# Designing a minibinder against a Moraxellaceae polyketide cyclase family protein

Target, a polyketide cyclase/dehydrase/lipid transport protein (possibly one domain of it): MTAIAVKHVFQGSLDEVFEAVINADKYPFISRLAHVERLCCAHNGQKDGIGTQREVELGVLWFKEEFTAFERPYRVDYQIFEARPHFDHIQGGFAFKKVGHKRVEVTWSSTFYVPINALPPQIVSKVSEWMVKAAFKSALMVLDKKLRQQRKTLK

Starting binder, 74 residues: SSSDERYILEFFLFVIVVVLEAFGDNEETFDKVYKAFFKPLEKAGASPEFIEKLKKLFTKDTVKKKVKRLKKRR

A model of the two together, with the target as the first chain:
């Protein structure tokens, strides 16, 4: 069982940062590594909300996720219900908190289990923790950079 | 299993690519991330034989070439 959380303070408003995170696959660099397709709309009929399902291709990793909480612009929780290579996902999510003028702290959390039987569980958990924390933190930093760059070109 | 090793190494390439974009695409950052991959394995008690197997599959030069290819994607 691996549980991780990373934090990064974005430059922008709550609305800007929330939308950037939900649409991260539309930003430069990220769009080359990630492909996201909506499989179905939210239970309430909106595009994004509780019950929205998305298919994500991320390099060698492919998965389907469902939004389990959706409170624009403060919170999105999700659960990955199908993945290749397989892993057991418990829960993940994004929390958005204004921490100053045009400063938004994003917390990205995930709890999961990687079933690699050839290695001791402690090794699998430790390596997974390191790699996922590094990926998550770096992805948030890149998205923040691309959002800031986009804002500059729109002036 | 060899498929497990393959998935670990492919995900590691992805991590390197994103870290380089976040922190700067330079030799110092690459060296730090490359070395940092093996350190958790050693600390968690992976055998020296397993670690050497991974290093032979993913030498620094091989990893640099694959990272460069991913960044040029067209």
């Amino acid at each position: 069982m691996t549980a991780i959380a990373v934090k990064h303070v974005f430059q922008g408003s709550l609305d800007e940062v929330f939308e950037a995170v939900i649409n991260a696959d539309k930003y430069p660099f990220i769009s080359r590594l990630a492909h996201v397709e909506r499989l179905c709309c939210a239970h309430n009929g909106q595009k994004d909300g509780i019950g929205t399902q998305r298919e994500v291709e991320l390099g060698v990793l492919w998965f389907k996720e469902e939004f389990t909480a959706f409170e624009r612009p403060y919170r999105v929780d999700y659960q990955i219900f199908e993945a290749r290579p397989h892993f057991d996902h418990i829960q993940g999510g994004f929390a958005f908190k204004k921490v100053g003028h045009k400063r938004v702290e994003v917390t990205w959390s995930s709890t999961f289990y990687v079933p690699i039987n050839a290695l001791p569980p402690q090794i699998v958990s430790k390596v997974s923790e390191w790699m996922v924390k590094a990926a998550f933190k770096s992805a948030l930093m890149v998205l923040d950079k691309k959002l800031r760059q986009q804002r500059k070109t729109l002036k | 299993s060899s498929s497990d090793e393959r998935y670990i190494l492919e995900f590691f390439l992805f991590v390197i690519v994103v870290v380089l974009e976040a922190f700067g695409d330079n030799e110092e950052t690459f060296d730090k991330v490359y070395k940092a991959f093996f350190k958790p394995l050693e600390k968690a008690g992976a055998s020296p034989e397993f670690i050497e197997k991974l290093k032979k599959l993913f030498t620094k030069d091989t990893v640099k070439k694959k990272v460069k290819r991913l960044k040029k994607r067209r």

The site is largely hydrophobic. Target helices supply F29's neighbors R32 and L33 and a long surface from I123 to K146, while a strand and loops add F29 itself, L58, V60, P85 and I116 to L119. The binder's first helix lies along the site, and its second covers target V127, W130 and M131.

All structures and binding effects here come from a structure prediction model, not from laboratory tests. Each step makes substitutions in the running best binder and is compared with it.

## 1. F11Y and A36P

From what the model says, F11Y with A36P greatly diminishes binding. Binder F11 rests on target M131 and binder A36 on target W130, but the variant has no reliable pose. Proline may disrupt helix 2, or the new hydroxyl may suit a greasy spot poorly.

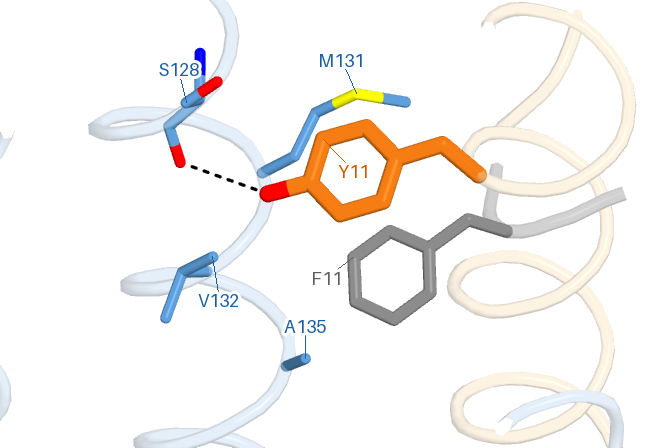
F11Y near target S128, M131, V132 and A135, with the old side chain gray, the new one orange and target residues blue. In every panel, a dashed line is a polar contact in that particular model; the text follows the consensus of the predictions, so the two can differ.

## 2. Y7I and V33I

Once Y7I and V33I are in the sequence, predicted affinity is far lower. Binder Y7 lies against target V60 and P85, and binder V33 grazes target W130. The model cannot place the variant confidently, leaving no new contacts to explain the loss.

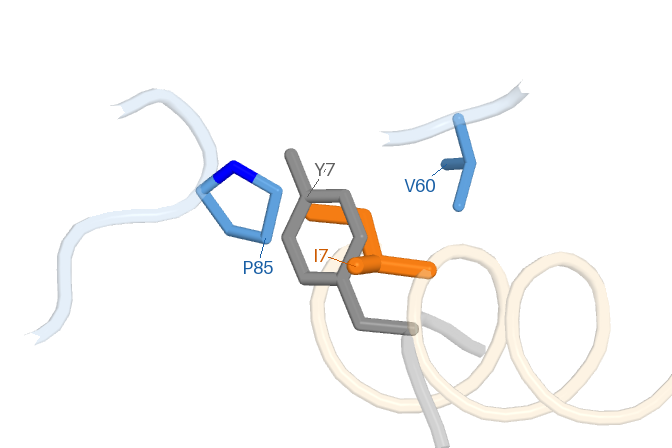
Y7I beside target V60 and P85.

## 3. F11L and F14L

After F11L and F14L, the binder is expected to bind about as before. Binder L11 keeps the contact with target M131, while L14 gives up target L33 and only brushes L58. Smaller hydrophobic side chains seem tolerable at these helix 1 positions, but the starting design remains the running best.

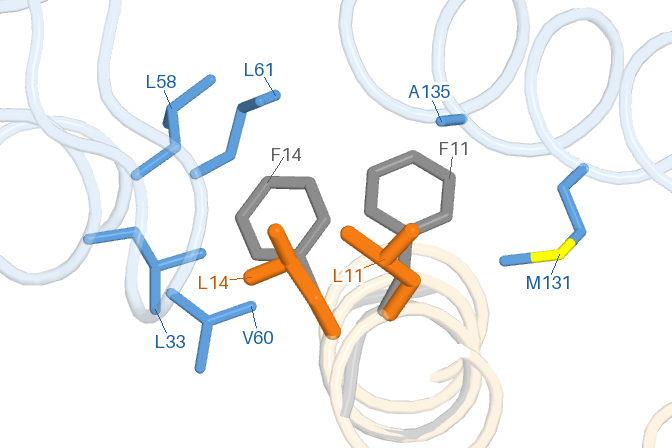
F11L and F14L among target L33, L58, V60, L61, M131 and A135.

## 4. S1H

The S1H substitution is roughly neutral for predicted affinity and is not kept. The binder's terminal serine skims target A118, and histidine finds no lasting partner, which suggests this end contributes little.

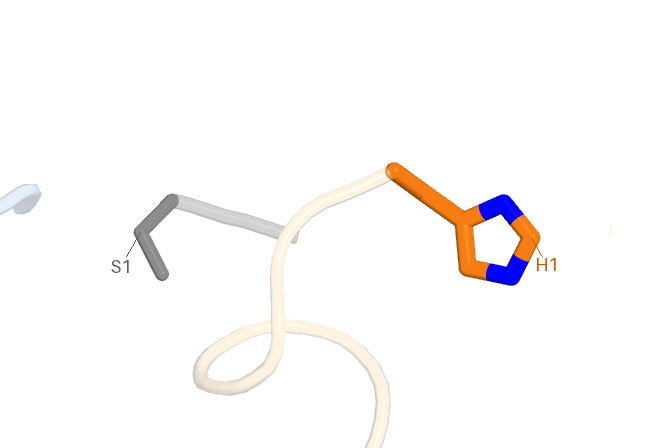
S1H, with the old binder laid onto the new pose and no target residue close enough to draw.

## 5. P40A and K71Y

The model indicates that P40A with K71Y has little effect on binding, so neither is carried forward. In binder helix 2, alanine sits on target W130 as proline does. In helix 4, tyrosine loses the lysine's faint touch on target R32.

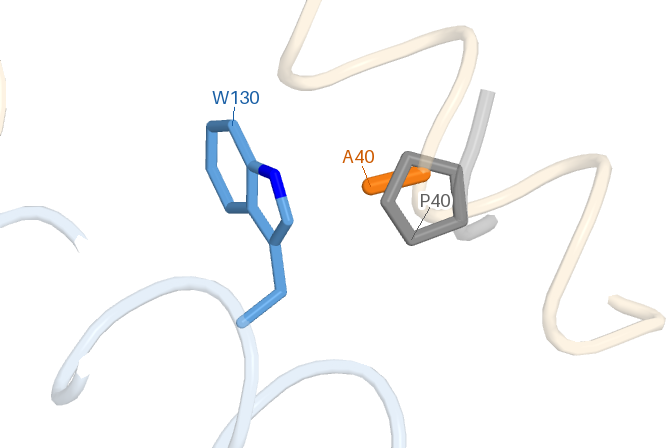
P40A next to target W130.

## 6. P40T and K53R

With P40T and K53R in place, predicted affinity is far higher, and this becomes the running best. Binder T40 reaches target V127 as well as W130, and binder V33 now settles onto W130. Threonine's branched side chain may fill space that proline and alanine leave open. Position 53 has no stable target contact with either residue, so T40 is the likelier cause, though it is not tested alone.

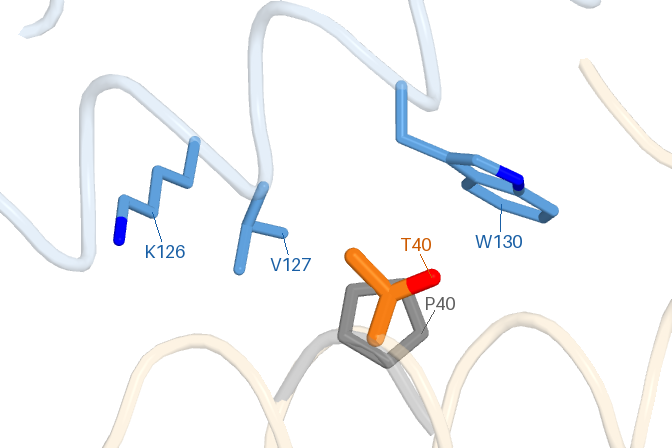
P40T with target K126, V127 and W130.

## 7. V33T

After V33T, modelled binding is much the same, and valine stays. Replacing a methyl with a hydroxyl loosens this binder residue's contact with target W130, so that contact alone probably matters little.

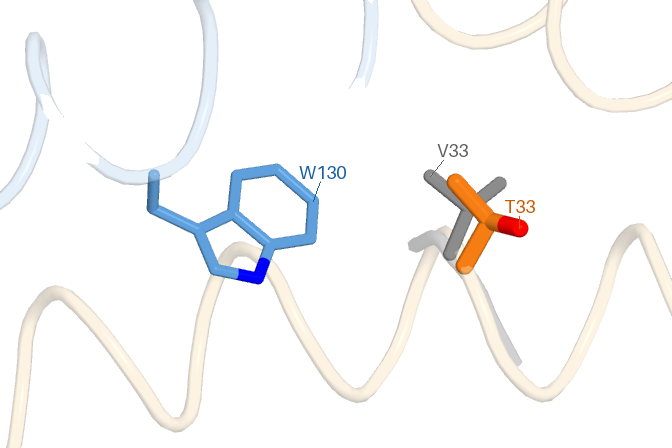
V33T beside target W130.

## 8. F50V and R73Y

The F50V and R73Y substitutions together are about neutral for computed affinity and are dropped. In binder helix 3, the shorter valine hardly reaches target L119, which phenylalanine covers. Binder Y73 loses the arginine's marginal contact with target R32. Both contacts look peripheral.

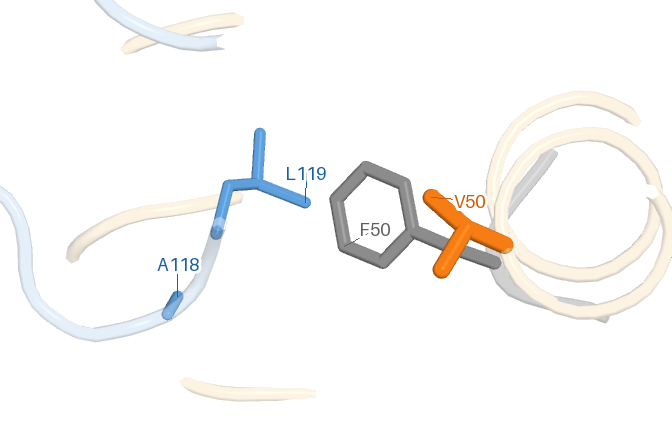
F50V near target A118 and L119.

## 9. S1E and F37I

According to the model, S1E with F37I sharply diminishes binding. Binder position 1 has no steady target contact either way. Binder F37 spans target W130 and M131, whereas isoleucine holds only W130, and binder V17, A22 and V33 also lose contacts. The missing ring is the likelier cause, since it may seat helix 2 on the target.

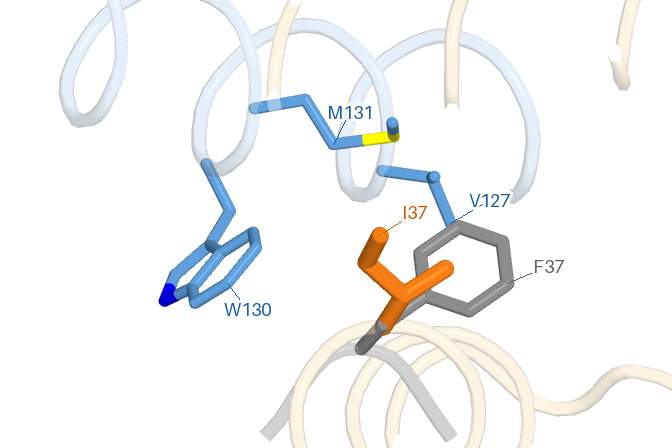
F37I with target V127, W130 and M131.

## 10. E10F and A44L

Once E10F and A44L are present, affinity is predicted to be much lower. Binder F10 lies on target V60, as glutamate does. Binder position 44 moves from target I123 and K126 to K126 and V127, while binder T40 loses V127 and V33 loses W130. Helix 2 may be seated less well, but either substitution could be responsible.

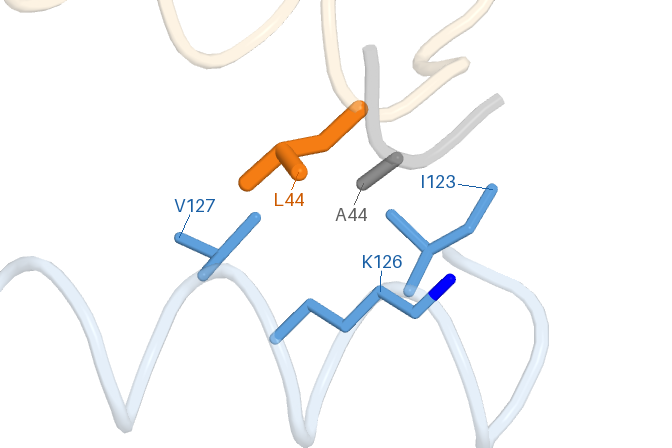
A44L among target I123, K126 and V127.

## 11. D4Y and A44W

After D4Y and A44W, the binder is predicted to bind much as before, and the running best stands. Binder Y4 trades aspartate's hydrogen bonds to the backbone of target N117 and A118 for extra packing on L119. Binder W44 lies against target Q122 and K126, away from I123. Since tryptophan fits here, bulk at position 44 is unlikely to explain step 10 by itself.

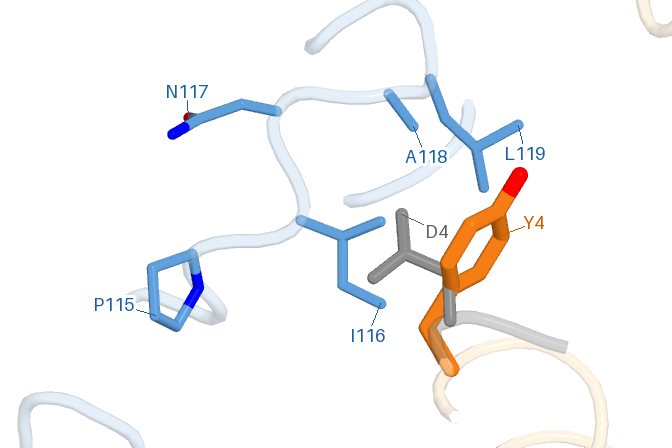
D4Y along target P115, I116, N117, A118 and L119.

## 12. E21M

The E21M substitution greatly reduces predicted affinity for the target. Near the end of binder helix 1, E21 packs against target F29 and V142 and forms a salt bridge with K146. Methionine preserves the packing but cannot pair with the lysine, and neighboring binder V17 and A22 lose contacts. The charge probably anchors this end of the helix.

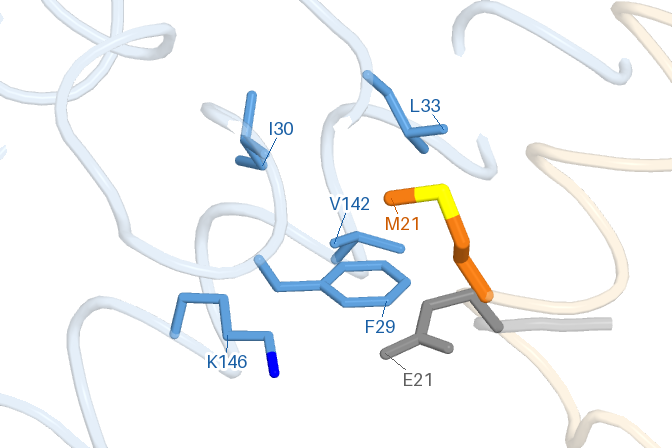
E21M among target F29, I30, L33, V142 and K146.

## 13. R74M

From what the model says, R74M enhances binding, and it joins the running best. The binder's last residue, as arginine, only grazes the like-charged target R32. Methionine nestles against target F29, R32 and L33. A flexible, uncharged side chain apparently suits this patch, enough to outweigh lost contacts from binder D4 and I8.

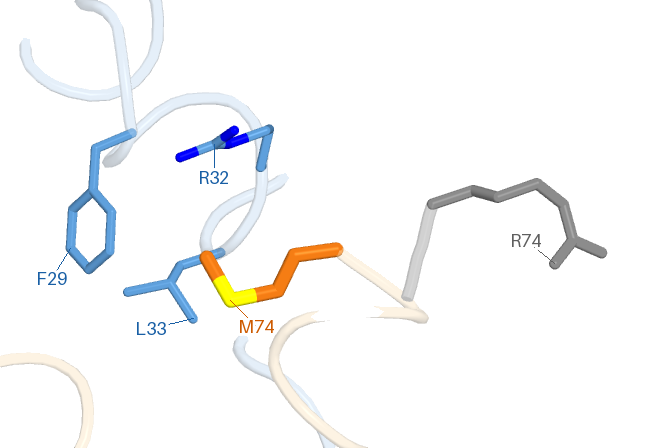
R74M with target F29, R32 and L33, the old binder laid onto the new pose.

## 14. F11W and F37L

With F11W and F37L in the sequence, predicted affinity is lower. Binder F11 now only brushes target P85 and M131, whereas tryptophan engages both, plus L61, F87 and V114. Binder L37 retains target W130 and M131, but binder D4, E10 and F12 each lose a contact. The large indole may shift helix 1, or leucine may replace the ring at 37 poorly.

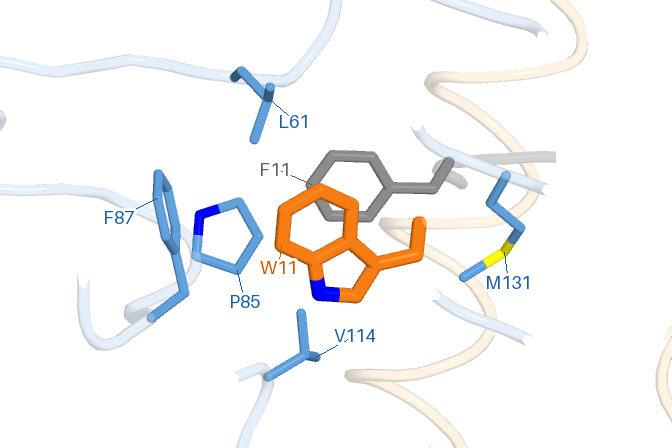
F11W among target L61, P85, F87, V114 and M131.

## 15. E21V

After E21V, the binder is expected to bind far more loosely, and no dependable pose emerges. Valine can replace neither the salt bridge with target K146 nor, probably, glutamate's reach to F29 and V142. A second uncharged replacement faring badly supports a role for the charge.

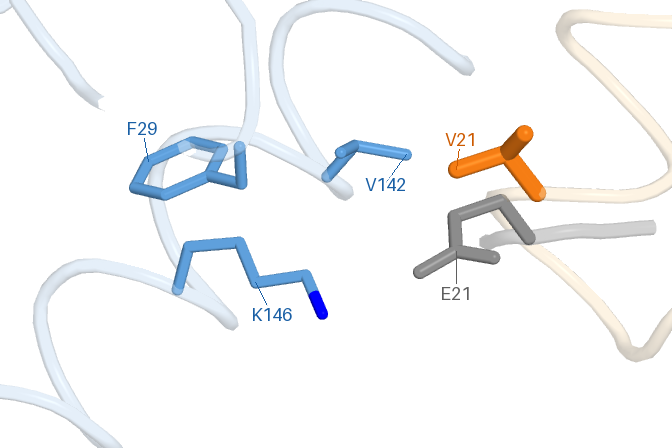
E21V near target F29, V142 and K146.

## 16. Y7Q

The Y7Q substitution is about neutral for predicted affinity and is not adopted. Glutamine lies against target P85 just as tyrosine does, so binder position 7 does not seem to need a ring.

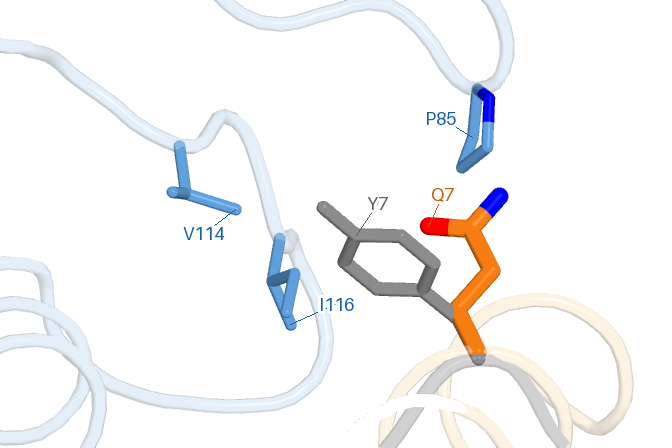
Y7Q near target P85, V114 and I116.

## 17. A22K

In the model, A22K severely diminishes binding. Binder A22 tucks against target S138 and M141, and the lysine variant cannot be placed with confidence. A long, positive side chain probably lacks room here and may be repelled by nearby target lysines.

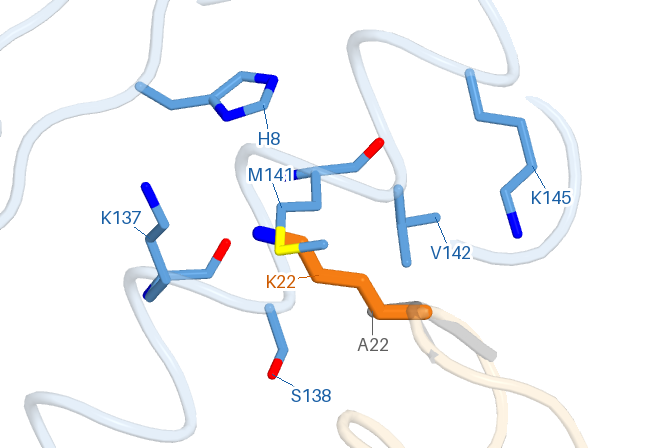
A22K, with the variant laid onto the earlier design's pose, near target H8, K137, S138, M141, V142 and K145.

## 18. V19F and M74Y

Once V19F and M74Y are introduced, computed affinity is lower. Binder position 19 stays marginal, skimming target S138 but no longer A134. Binder Y74 keeps target R32 and L33 and adds a backbone hydrogen bond with R32, but loses F29. The rigid ring may fit less well than methionine, although V19F could also contribute.

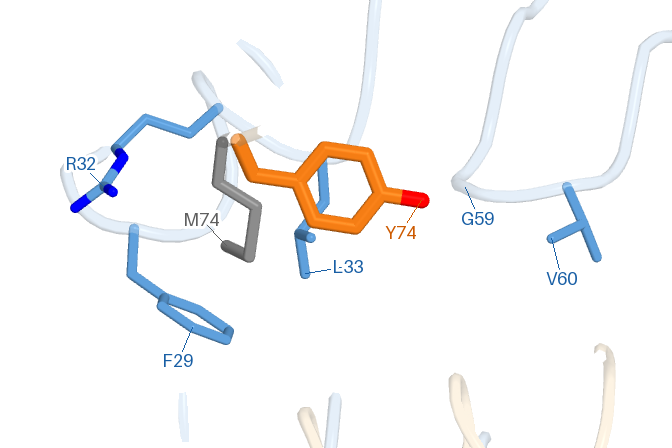
M74Y with target F29, R32, L33, G59 and V60.

## 19. V17L and F37L

After V17L and F37L, the binder is predicted to bind more loosely. Binder L17 stays on target F29, while binder L37 keeps target W130 but loses M131. Every variant lacking F37 fares worse, which points to the ring, though each also carries a second substitution.

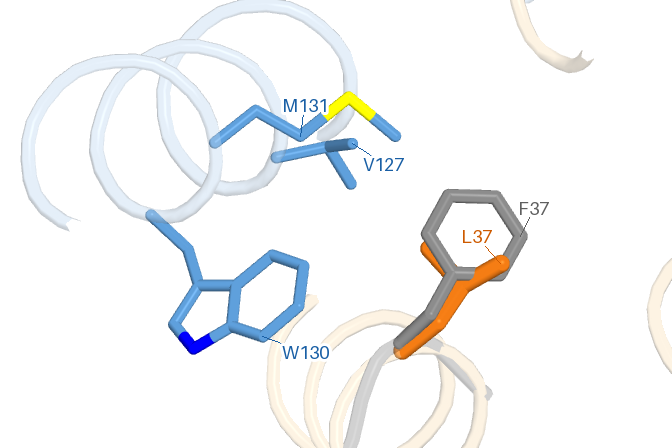
F37L with target V127, W130 and M131.

## The final design

The best design overall comes from step 13 and carries P40T, K53R and R74M. Its modelled interface is confident, and it is predicted to bind far better than the starting binder.

Final sequence: SSSDERYILEFFLFVIVVVLEAFGDNEETFDKVYKAFFKTLEKAGASPEFIERLKKLFTKDTVKKKVKRLKKRM

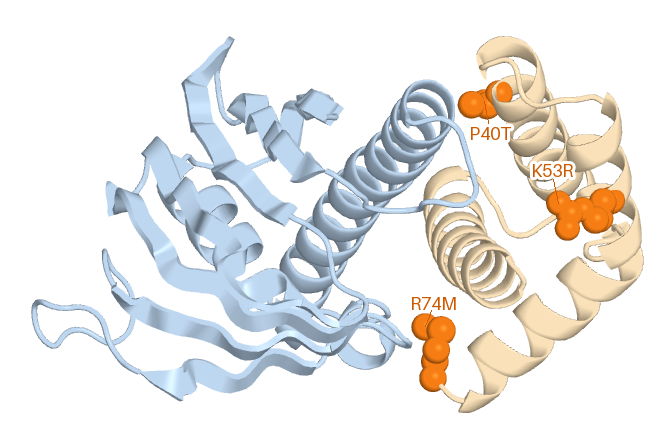
The final complex, with the target pale blue, the binder pale orange and side chains that differ from the start as orange spheres.

## What the target wants

The predictions favor a hydrophobic first helix, with binder F12, F14, V15, V17 and V18 covering the site. The clearest preferences are at its far end: glutamate at 21 to pair with target K146, and a small residue at 22 against target S138 and M141.

Around target V127, W130 and M131, they favor phenylalanine at binder position 37 and threonine at 40, both inferred from paired substitutions. At 74, they favor methionine over arginine against target F29, R32 and L33. Binder positions 1, 4, 50, 71 and 73 appear more forgiving.

The predictions argue against removing the charge at 21, putting lysine at 22 or shrinking F37, and suggest caution with proline at 36. Extra contacts from a larger side chain do not guarantee better predicted binding, particularly when other contacts are lost along the way.